The target was a YbjN domain-containing protein from an Oscillospiraceae bacterium, and the sequence used may represent one domain of it.

Target sequence: MLNTCAELFVENLKSKNLNFECGTTKSGDSVVEFPYSGKVAKMFFGGNDGGYLSIYVVYERVPEDKLSDVIFACNELNCRYKWVTFYVDSDNDVVLHDDAILSVSNAADEAFELLVRILKIGDEVKPDIMRAIYA

Starting minibinder, 72 residues: SAKLDSLSPEERKEALRLIKKYHAKMAAIMKRGIANGGKFSPADKKEFNRLYKLAKDSGAGYVQFNIPIPQN

In silico complex, binder last:
């Protein structure tokens, strides 16, 4: 069963006729997966009522010979964007990540605004990431 | 990370020490690249990749930097 904040967020998505998948982690967090432009935003709602939100977008696989170029680009993006972090994980994927604390009273709108923001930032930075991987 | 969680307390302490060491060395290379307009020498690229692999092998789940860049 989804926790309070995740359920409020999911009901908001349903009201907008948006597609999603949802479930729970082994630790009991609620997870909502939102498909966008061939990627998936994974949203983890943890803590009491699900107010600790973590959003991850796994963006692009990095060839080993480009790791320094891509990690450098991520550092530049981290200096430019204050509300989203960029890194390379142990699978050599570029990841966009954001954390937030939700209010239960506004969780649906807050989580949706955060989702839109990270997806929009992803669209904005796509040229920088692709240049580091393929140029 | 799952790898770090599987280690004994002493093994985890050493792994974290190594990860911190490798991350600091990678940060120094990043600072050189920042100072050189975002360009890395071939030697620095090779050393960075070596350090990255060592950090992963020690249990690092990701590599992230937030090194200040002078404002335009």
């Amino acid at each position: 069963m989804l926790n309070t904040c995740a359920e409020l967020f999911v009901e908001n998505l349903k009201s907008k006729n948006l597609n999603f998948e949802c479930g729970t982690t082994k630790s009991g967090d609620s997870v909502v997966e939102f498909p966008y432009s061939g990627k998936v935003a994974k949203m983890f709602f943890g803590g009491n009522d699900g107010g600790y939100l973590s959003i991850y977008v796994v963006y692009e696989r990095v060839p080993e010979d480009k790791l320094s170029d891509v990690i450098f680009a991520c550092n530049e993006l981290n200096c430019r964007y204050k509300w989203v972090t960029f890194y390379v994980d142990s699978d050599n994927d570029v990841v966009l990540h954001d954390d937030a604390i939700l209010s239960v009273s506004n969780a649906a709108d807050e989580a949706f605004e955060l989702l839109v923001r990270i997806l929009k930032i992803g669209d904005e930075v796509k040229p920088d990431i692709m240049r580091a991987i393929y140029a | 990370s799952a790898k770090l969680d599987s280690l004994s307390p002493e093994e985890r302490k050493e792994a974290l020490r190594l990860i911190k060491k490798y991350h600091a060395k990678m940060a120094a290379i990043m600072k050189r690249g920042i100072a050189n307009g975002g360009k890395f020498s071939p030697a620095d690229k090779k050393e960075f990749n070596r350090l990255y692999k060592l950090a992963k092998d020690s249990g690092a789940g990701y590599v992230q930097f937030n090194i200040p860049i002078p404002q335009n």

The site on the target combined a helical surface between L67 and C79, the strand residues T85 to D89 and N92, and the loop residues E64 and S90. The binder met it with its second and third helices, the loop between them and a long C-terminal loop. Each step mutated the parent, meaning the best design so far, and was judged against it. All structures and outcomes were computed, and none was measured in an experiment.

## Step 1: F48R+N49S

In binder helix 3, F48 rested against target S68 and I71, while N49 grazed target E64, L67 and S68. The F48R+N49S variant was predicted to bind far less tightly than the parent. It could not be placed reliably on the target. A charge beside nonpolar I71 may have been costly, although the two mutations were not separated.

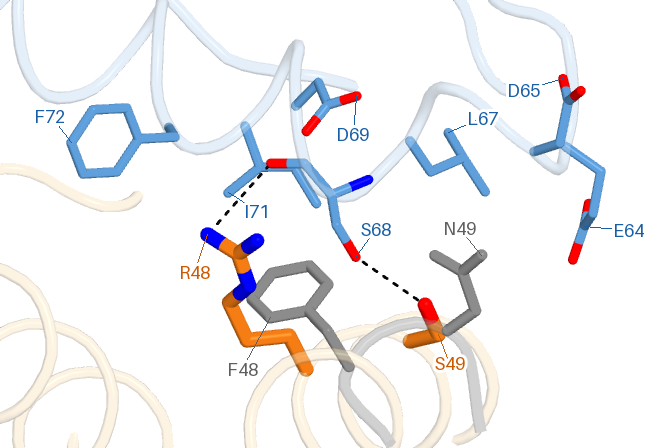
F48R+N49S near target E64, L67, S68 and I71, with old side chains gray, new ones orange and target residues blue. The close-ups each come from a single predicted structure, whose polar contacts are dashed; the text counts only contacts that most of the models share.

## Step 2: Q64F+I67M

In the binder's C-terminal loop, Q64 lay against target Y87, and the backbone of I67 hydrogen-bonded to target N75. When it came to Q64F+I67M, predicted binding became far worse. No dependable arrangement of the complex emerged, so contacts could not explain the loss.

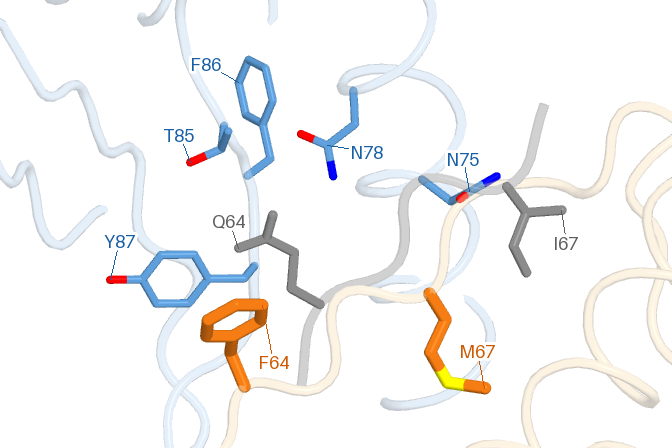
Q64F+I67M laid onto the parent's pose, near target N75, N78, T85 and Y87.

## Step 3: G61Y+N66T

Binder G61 shared a backbone hydrogen bond with target S90. Further along the loop, N66 touched target N78 and bonded through its backbone to N75. Introducing G61Y+N66T sharply lowered predicted binding. The binder's position became uncertain. Either a bulky ring or a branched threonine could have disturbed the loop's backbone bonds.

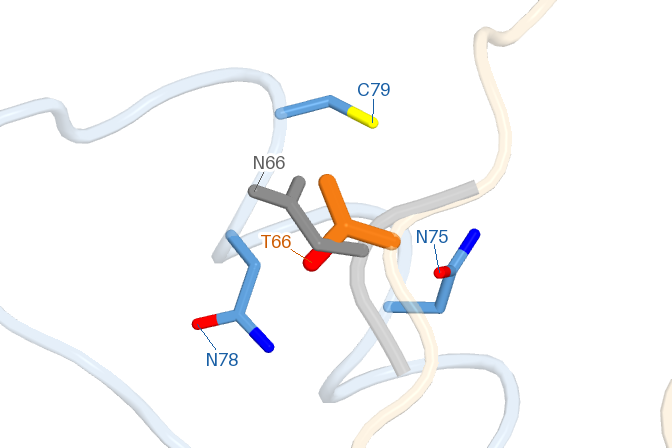
N66T beside target N75, N78 and C79.

## Step 4: F48W

This mutation enlarged the binder's helix 3 ring that contacted target S68 and I71. With F48W in place, the target was expected to be engaged far worse than by the parent. No trustworthy complex resulted. Here the loss belonged to a single mutation, suggesting that position 48 had too little room for tryptophan.

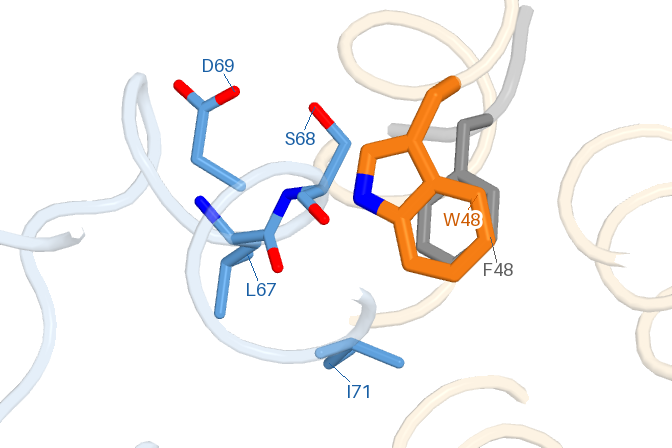
F48W laid onto the parent's pose, beside target L67, S68, D69 and I71.

## Step 5: K45I+F65L

K45 in binder helix 3 formed a salt bridge with target D69. Binder loop residue F65 lay against target I71 and N75, with its backbone bonded to N78. The K45I+F65L variant was predicted to bind much less tightly than the parent. Its placement was unresolved. Isoleucine could not form the salt bridge and leucine offered less surface than a ring, so either might have mattered.

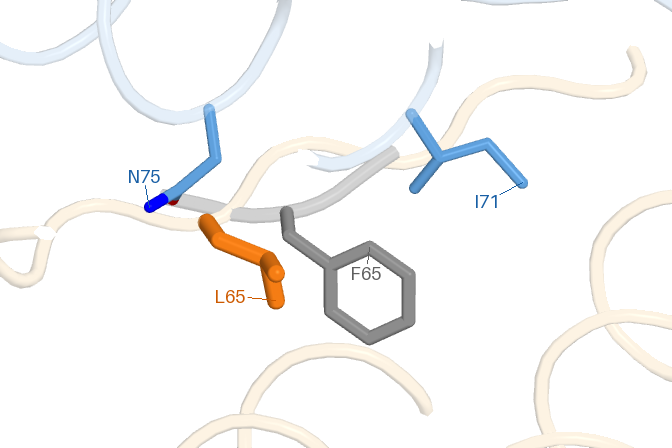
F65L beside target I71 and N75.

## Step 6: Y62H+Q64W

Both binder residues faced the target strand, Y62 touching Y87 and D89, and Q64 touching Y87. For Y62H+Q64W, modelled binding became worse. H62 kept the same partners and W64 added target T85, but binder V63 lost contact with target I71. The new side chains may have shifted the loop at the expense of that nonpolar contact.

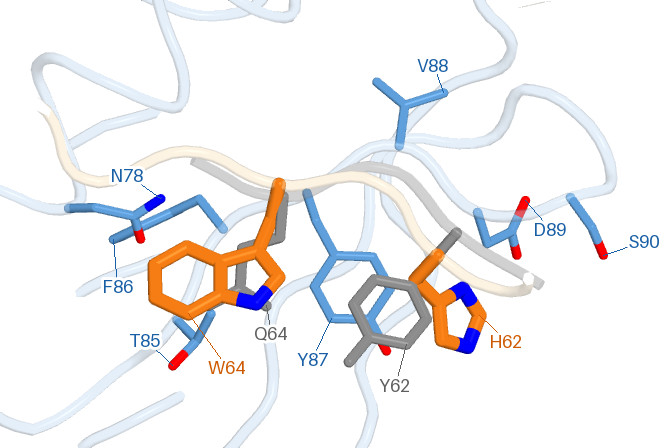
Y62H+Q64W near target T85, Y87 and D89.

## Step 7: F40L+F48L

F40, in the loop between the binder helices, contacted target F72, while F48 met target S68 and I71. Introducing F40L+F48L greatly raised predicted binding, and this variant became the parent. L40 retained F72, L48 retained only S68, and binder K53 gained a salt bridge with target E64. The smaller, still nonpolar leucines may have let helix 3 settle better. This agreed with the F48W result, although neither leucine was tested alone.

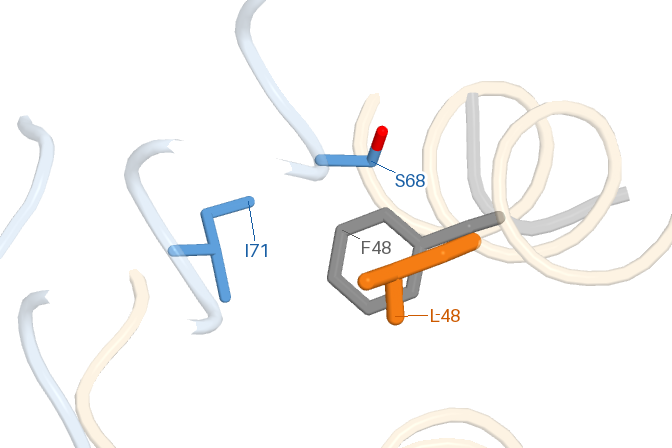
F48L beside target S68 and I71.

## Step 8: L48K+I67R

Binder L48 touched target S68, and binder I67 made a backbone hydrogen bond to target N75. With L48K+I67R in place, modelled engagement was far poorer than the parent's. The complex was too uncertain to interpret. As in step 1, a charge at position 48 was a plausible cause, but R67 could also have contributed.

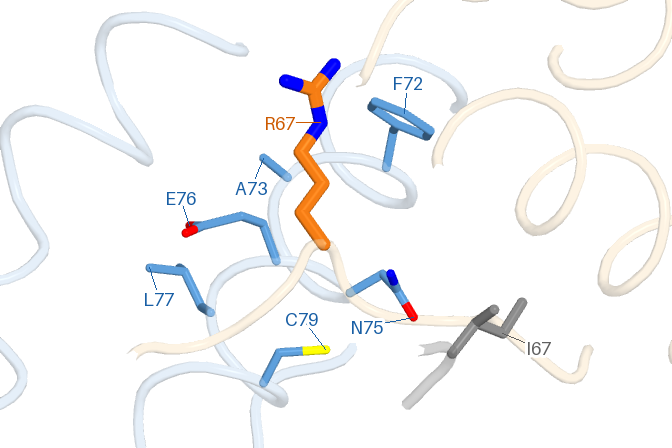
I67R laid onto the parent's pose, near target F72, N75, E76 and C79.

## Step 9: G33A

G33 in binder helix 2 only brushed target F72. Taken alone, G33A was predicted to bind more tightly than the parent, and it was carried forward. The new methyl group rested on F72, and binder L40 gained contact with target S68. Alanine probably filled a small gap, and it may also have steadied the helix, since it favors that conformation more than glycine does.

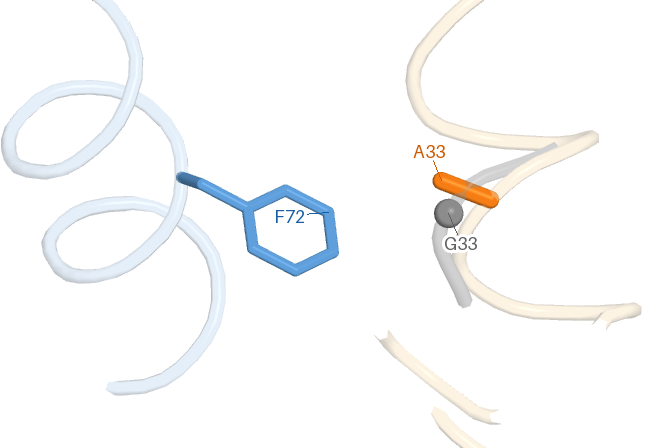
G33A beside target F72.

## Step 10: M30L+G61D

M30 in binder helix 2 reached target I71, F72 and N75, while binder G61 bonded backbone to backbone with target S90. In the case of M30L+G61D, predicted binding stayed about where it was, and the parent was retained. L30 touched only F72, and D61 preserved the bond to S90. Apparently neither methionine's reach nor glycine at 61 was essential.

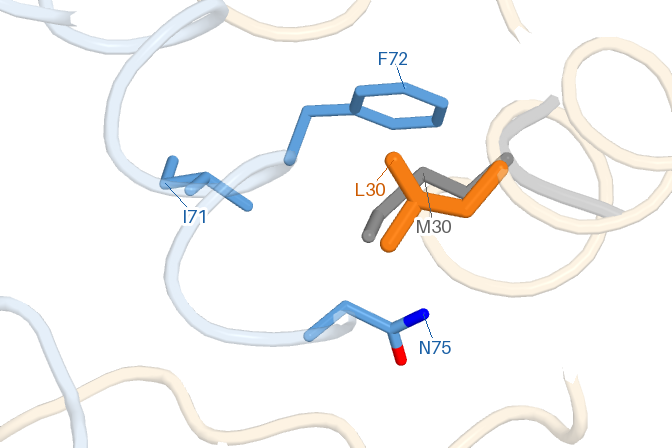
M30L beside target I71, F72 and N75.

## Step 11: N66H

Binder loop residue N66 leaned on target N78 and made a backbone hydrogen bond to N75. Introducing N66H left predicted binding essentially intact, and the mutation was not kept. Histidine preserved both interactions, probably because the hydrogen bond did not require the asparagine side chain.

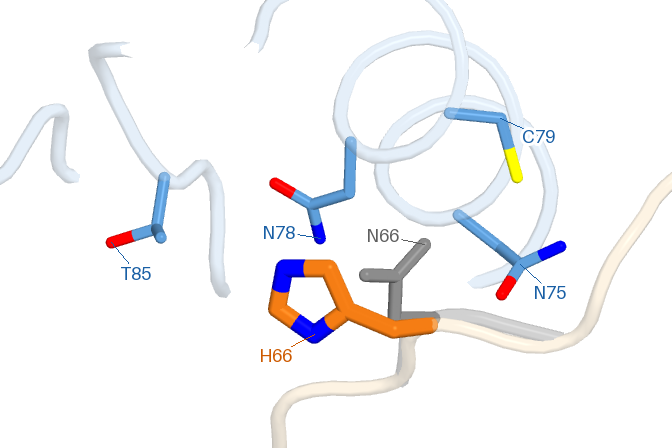
N66H near target N75, N78, C79 and T85.

## Step 12: K56Y+Y62L

K56 in binder helix 3 touched target S90, and binder Y62 covered target Y87 and D89. With K56Y+Y62L in place, the target was expected to be engaged less well than by the parent.

Y56 contacted target D89 and S90 and bonded to the V88 backbone, while L62 kept only Y87. Binder Y52 exchanged its hydrogen bonds to target D89 and N92 for one to the V88 backbone, and binder G61 lost its bond to S90. New contacts from binder N49 to target L67 and binder N66 to target C79 apparently did not offset this disturbance along the strand.

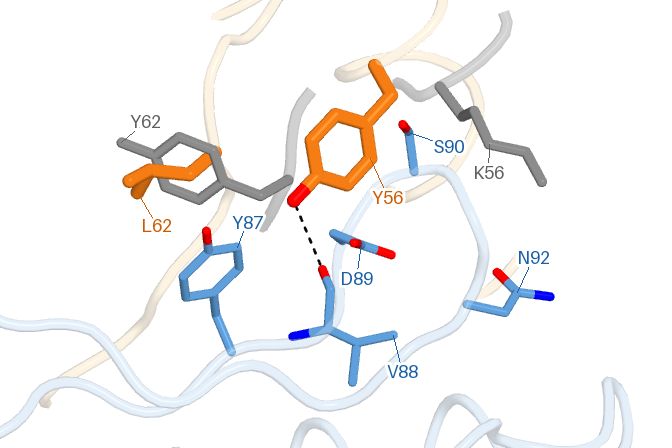
K56Y+Y62L near target Y87, V88, D89, S90 and N92.

## Step 13: N49H+Y52F

In binder helix 3, N49 lay just within reach of target E64 and L67. Y52 nestled against target L67, I71 and V88 and hydrogen-bonded to N92 and the D89 backbone. The N49H+Y52F variant was predicted to bind more tightly, and it became the parent.

H49 lay against target E64 and hydrogen-bonded to it, and the backbones of binder H49 and K45 both bonded to target S68. F52 kept the nonpolar contacts without tyrosine's hydrogen bonds. The hydroxyl thus seemed dispensable here, although the gain could not be assigned to either mutation.

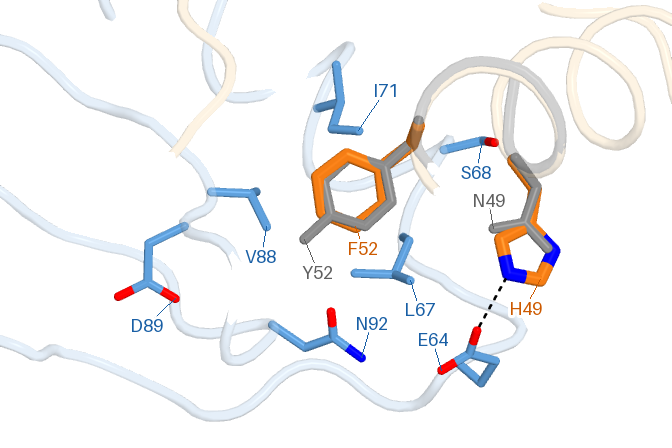
N49H+Y52F near target E64, L67, S68, I71 and V88.

## Step 14: I34A+H49L

I34 in binder helix 2 pressed against target F72, and binder H49 engaged target E64 and S68. When it came to I34A+H49L, computed binding became much worse. No reliable binding position was found. Alanine may have left F72 poorly covered, and leucine's side chain could not hydrogen-bond to E64, so both were possible causes.

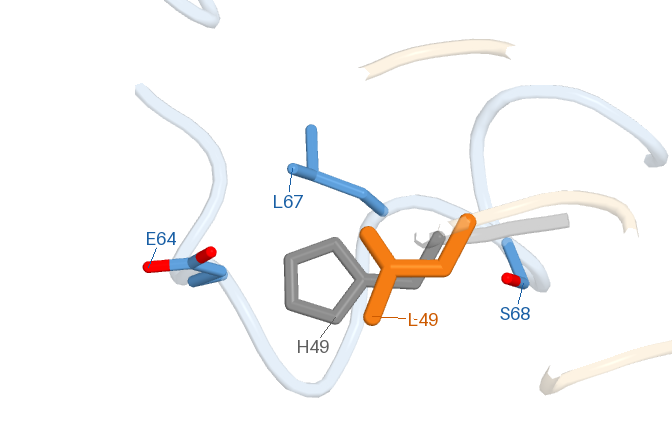
H49L beside target E64, L67 and S68.

## Step 15: G61A+F65R

In the binder loop, G61 paired with the backbone of target S90, while F65 contacted target I71 and N75 and bonded through its backbone to N78. Introducing G61A+F65R greatly lowered predicted binding. The complex was poorly defined. Since position 61 had accepted aspartate, the likelier cause was replacing the ring beside I71 with a charge, though this was not isolated.

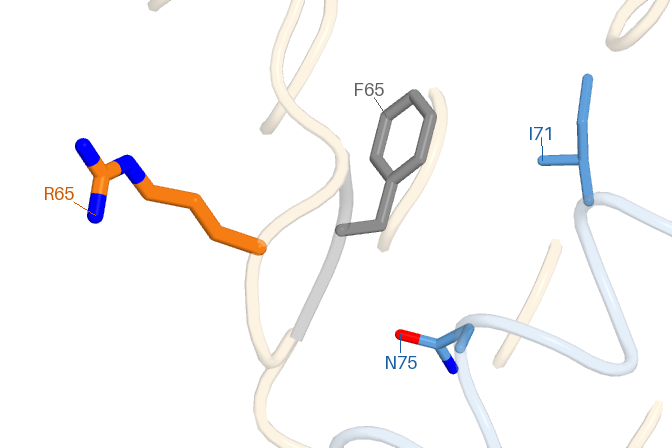
F65R beside target I71 and N75.

## Step 16: K45N+V63H

Binder K45 contacted target S68 and formed the salt bridge with D69. Binder V63 touched target I71 and paired with the V88 backbone. With K45N+V63H in place, predicted engagement was far worse than the parent's. The new contacts could not be established. Losing the charge pair, or crowding I71 with a larger polar ring, could have accounted for the result.

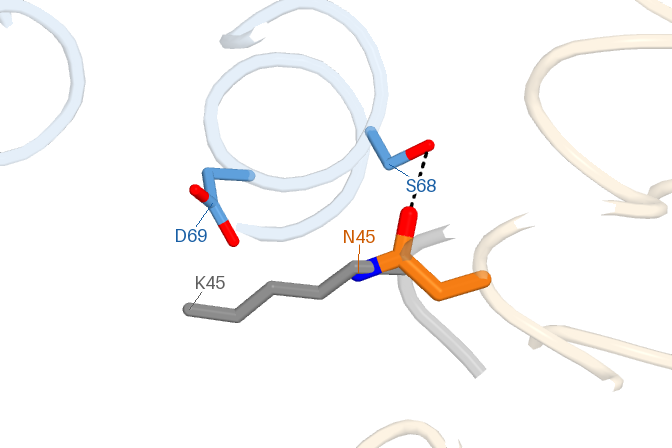
K45N beside target S68 and D69.

## The resulting design

The best design was that of step 13, which carried G33A+F40L+F48L+N49H+Y52F. It was predicted to bind far better than the start, and its interface was modelled with confidence.

Final sequence: SAKLDSLSPEERKEALRLIKKYHAKMAAIMKRAIANGGKLSPADKKELHRLFKLAKDSGAGYVQFNIPIPQN

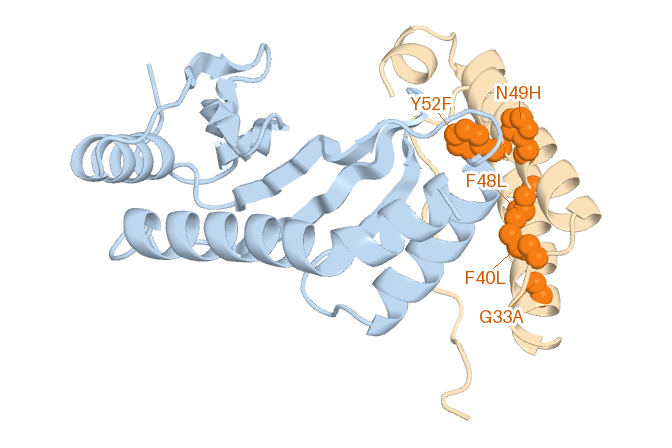
The final complex, with the target pale blue, the binder pale orange and side chains that differ from the start as orange spheres.

The predictions favored a binder that covered target I71 and F72 with nonpolar side chains. Binder M30, A33, I34 and L40 surrounded F72, while M26, M30, F52, V63 and F65 met I71. Size appeared to matter, since alanine was preferred to glycine at 33, and a pair of leucines to phenylalanines at 40 and 48. Beside this patch, the favored design offered lysine at 45 to target D69 and a hydrogen-bonding histidine at 49 to target E64. The backbone of binder residues 61, 63 and 65 to 67 fastened the loop to target S90, V88, N78 and N75, with some side-chain freedom at 61 and 66.

The clearest thing to avoid was tryptophan at binder position 48. Less certainly, because the mutations came in pairs, the predictions also disfavored positive charge at 48 or 65, large aromatic rings at 64, and replacement of I34, K45, Y62, V63, F65 or I67.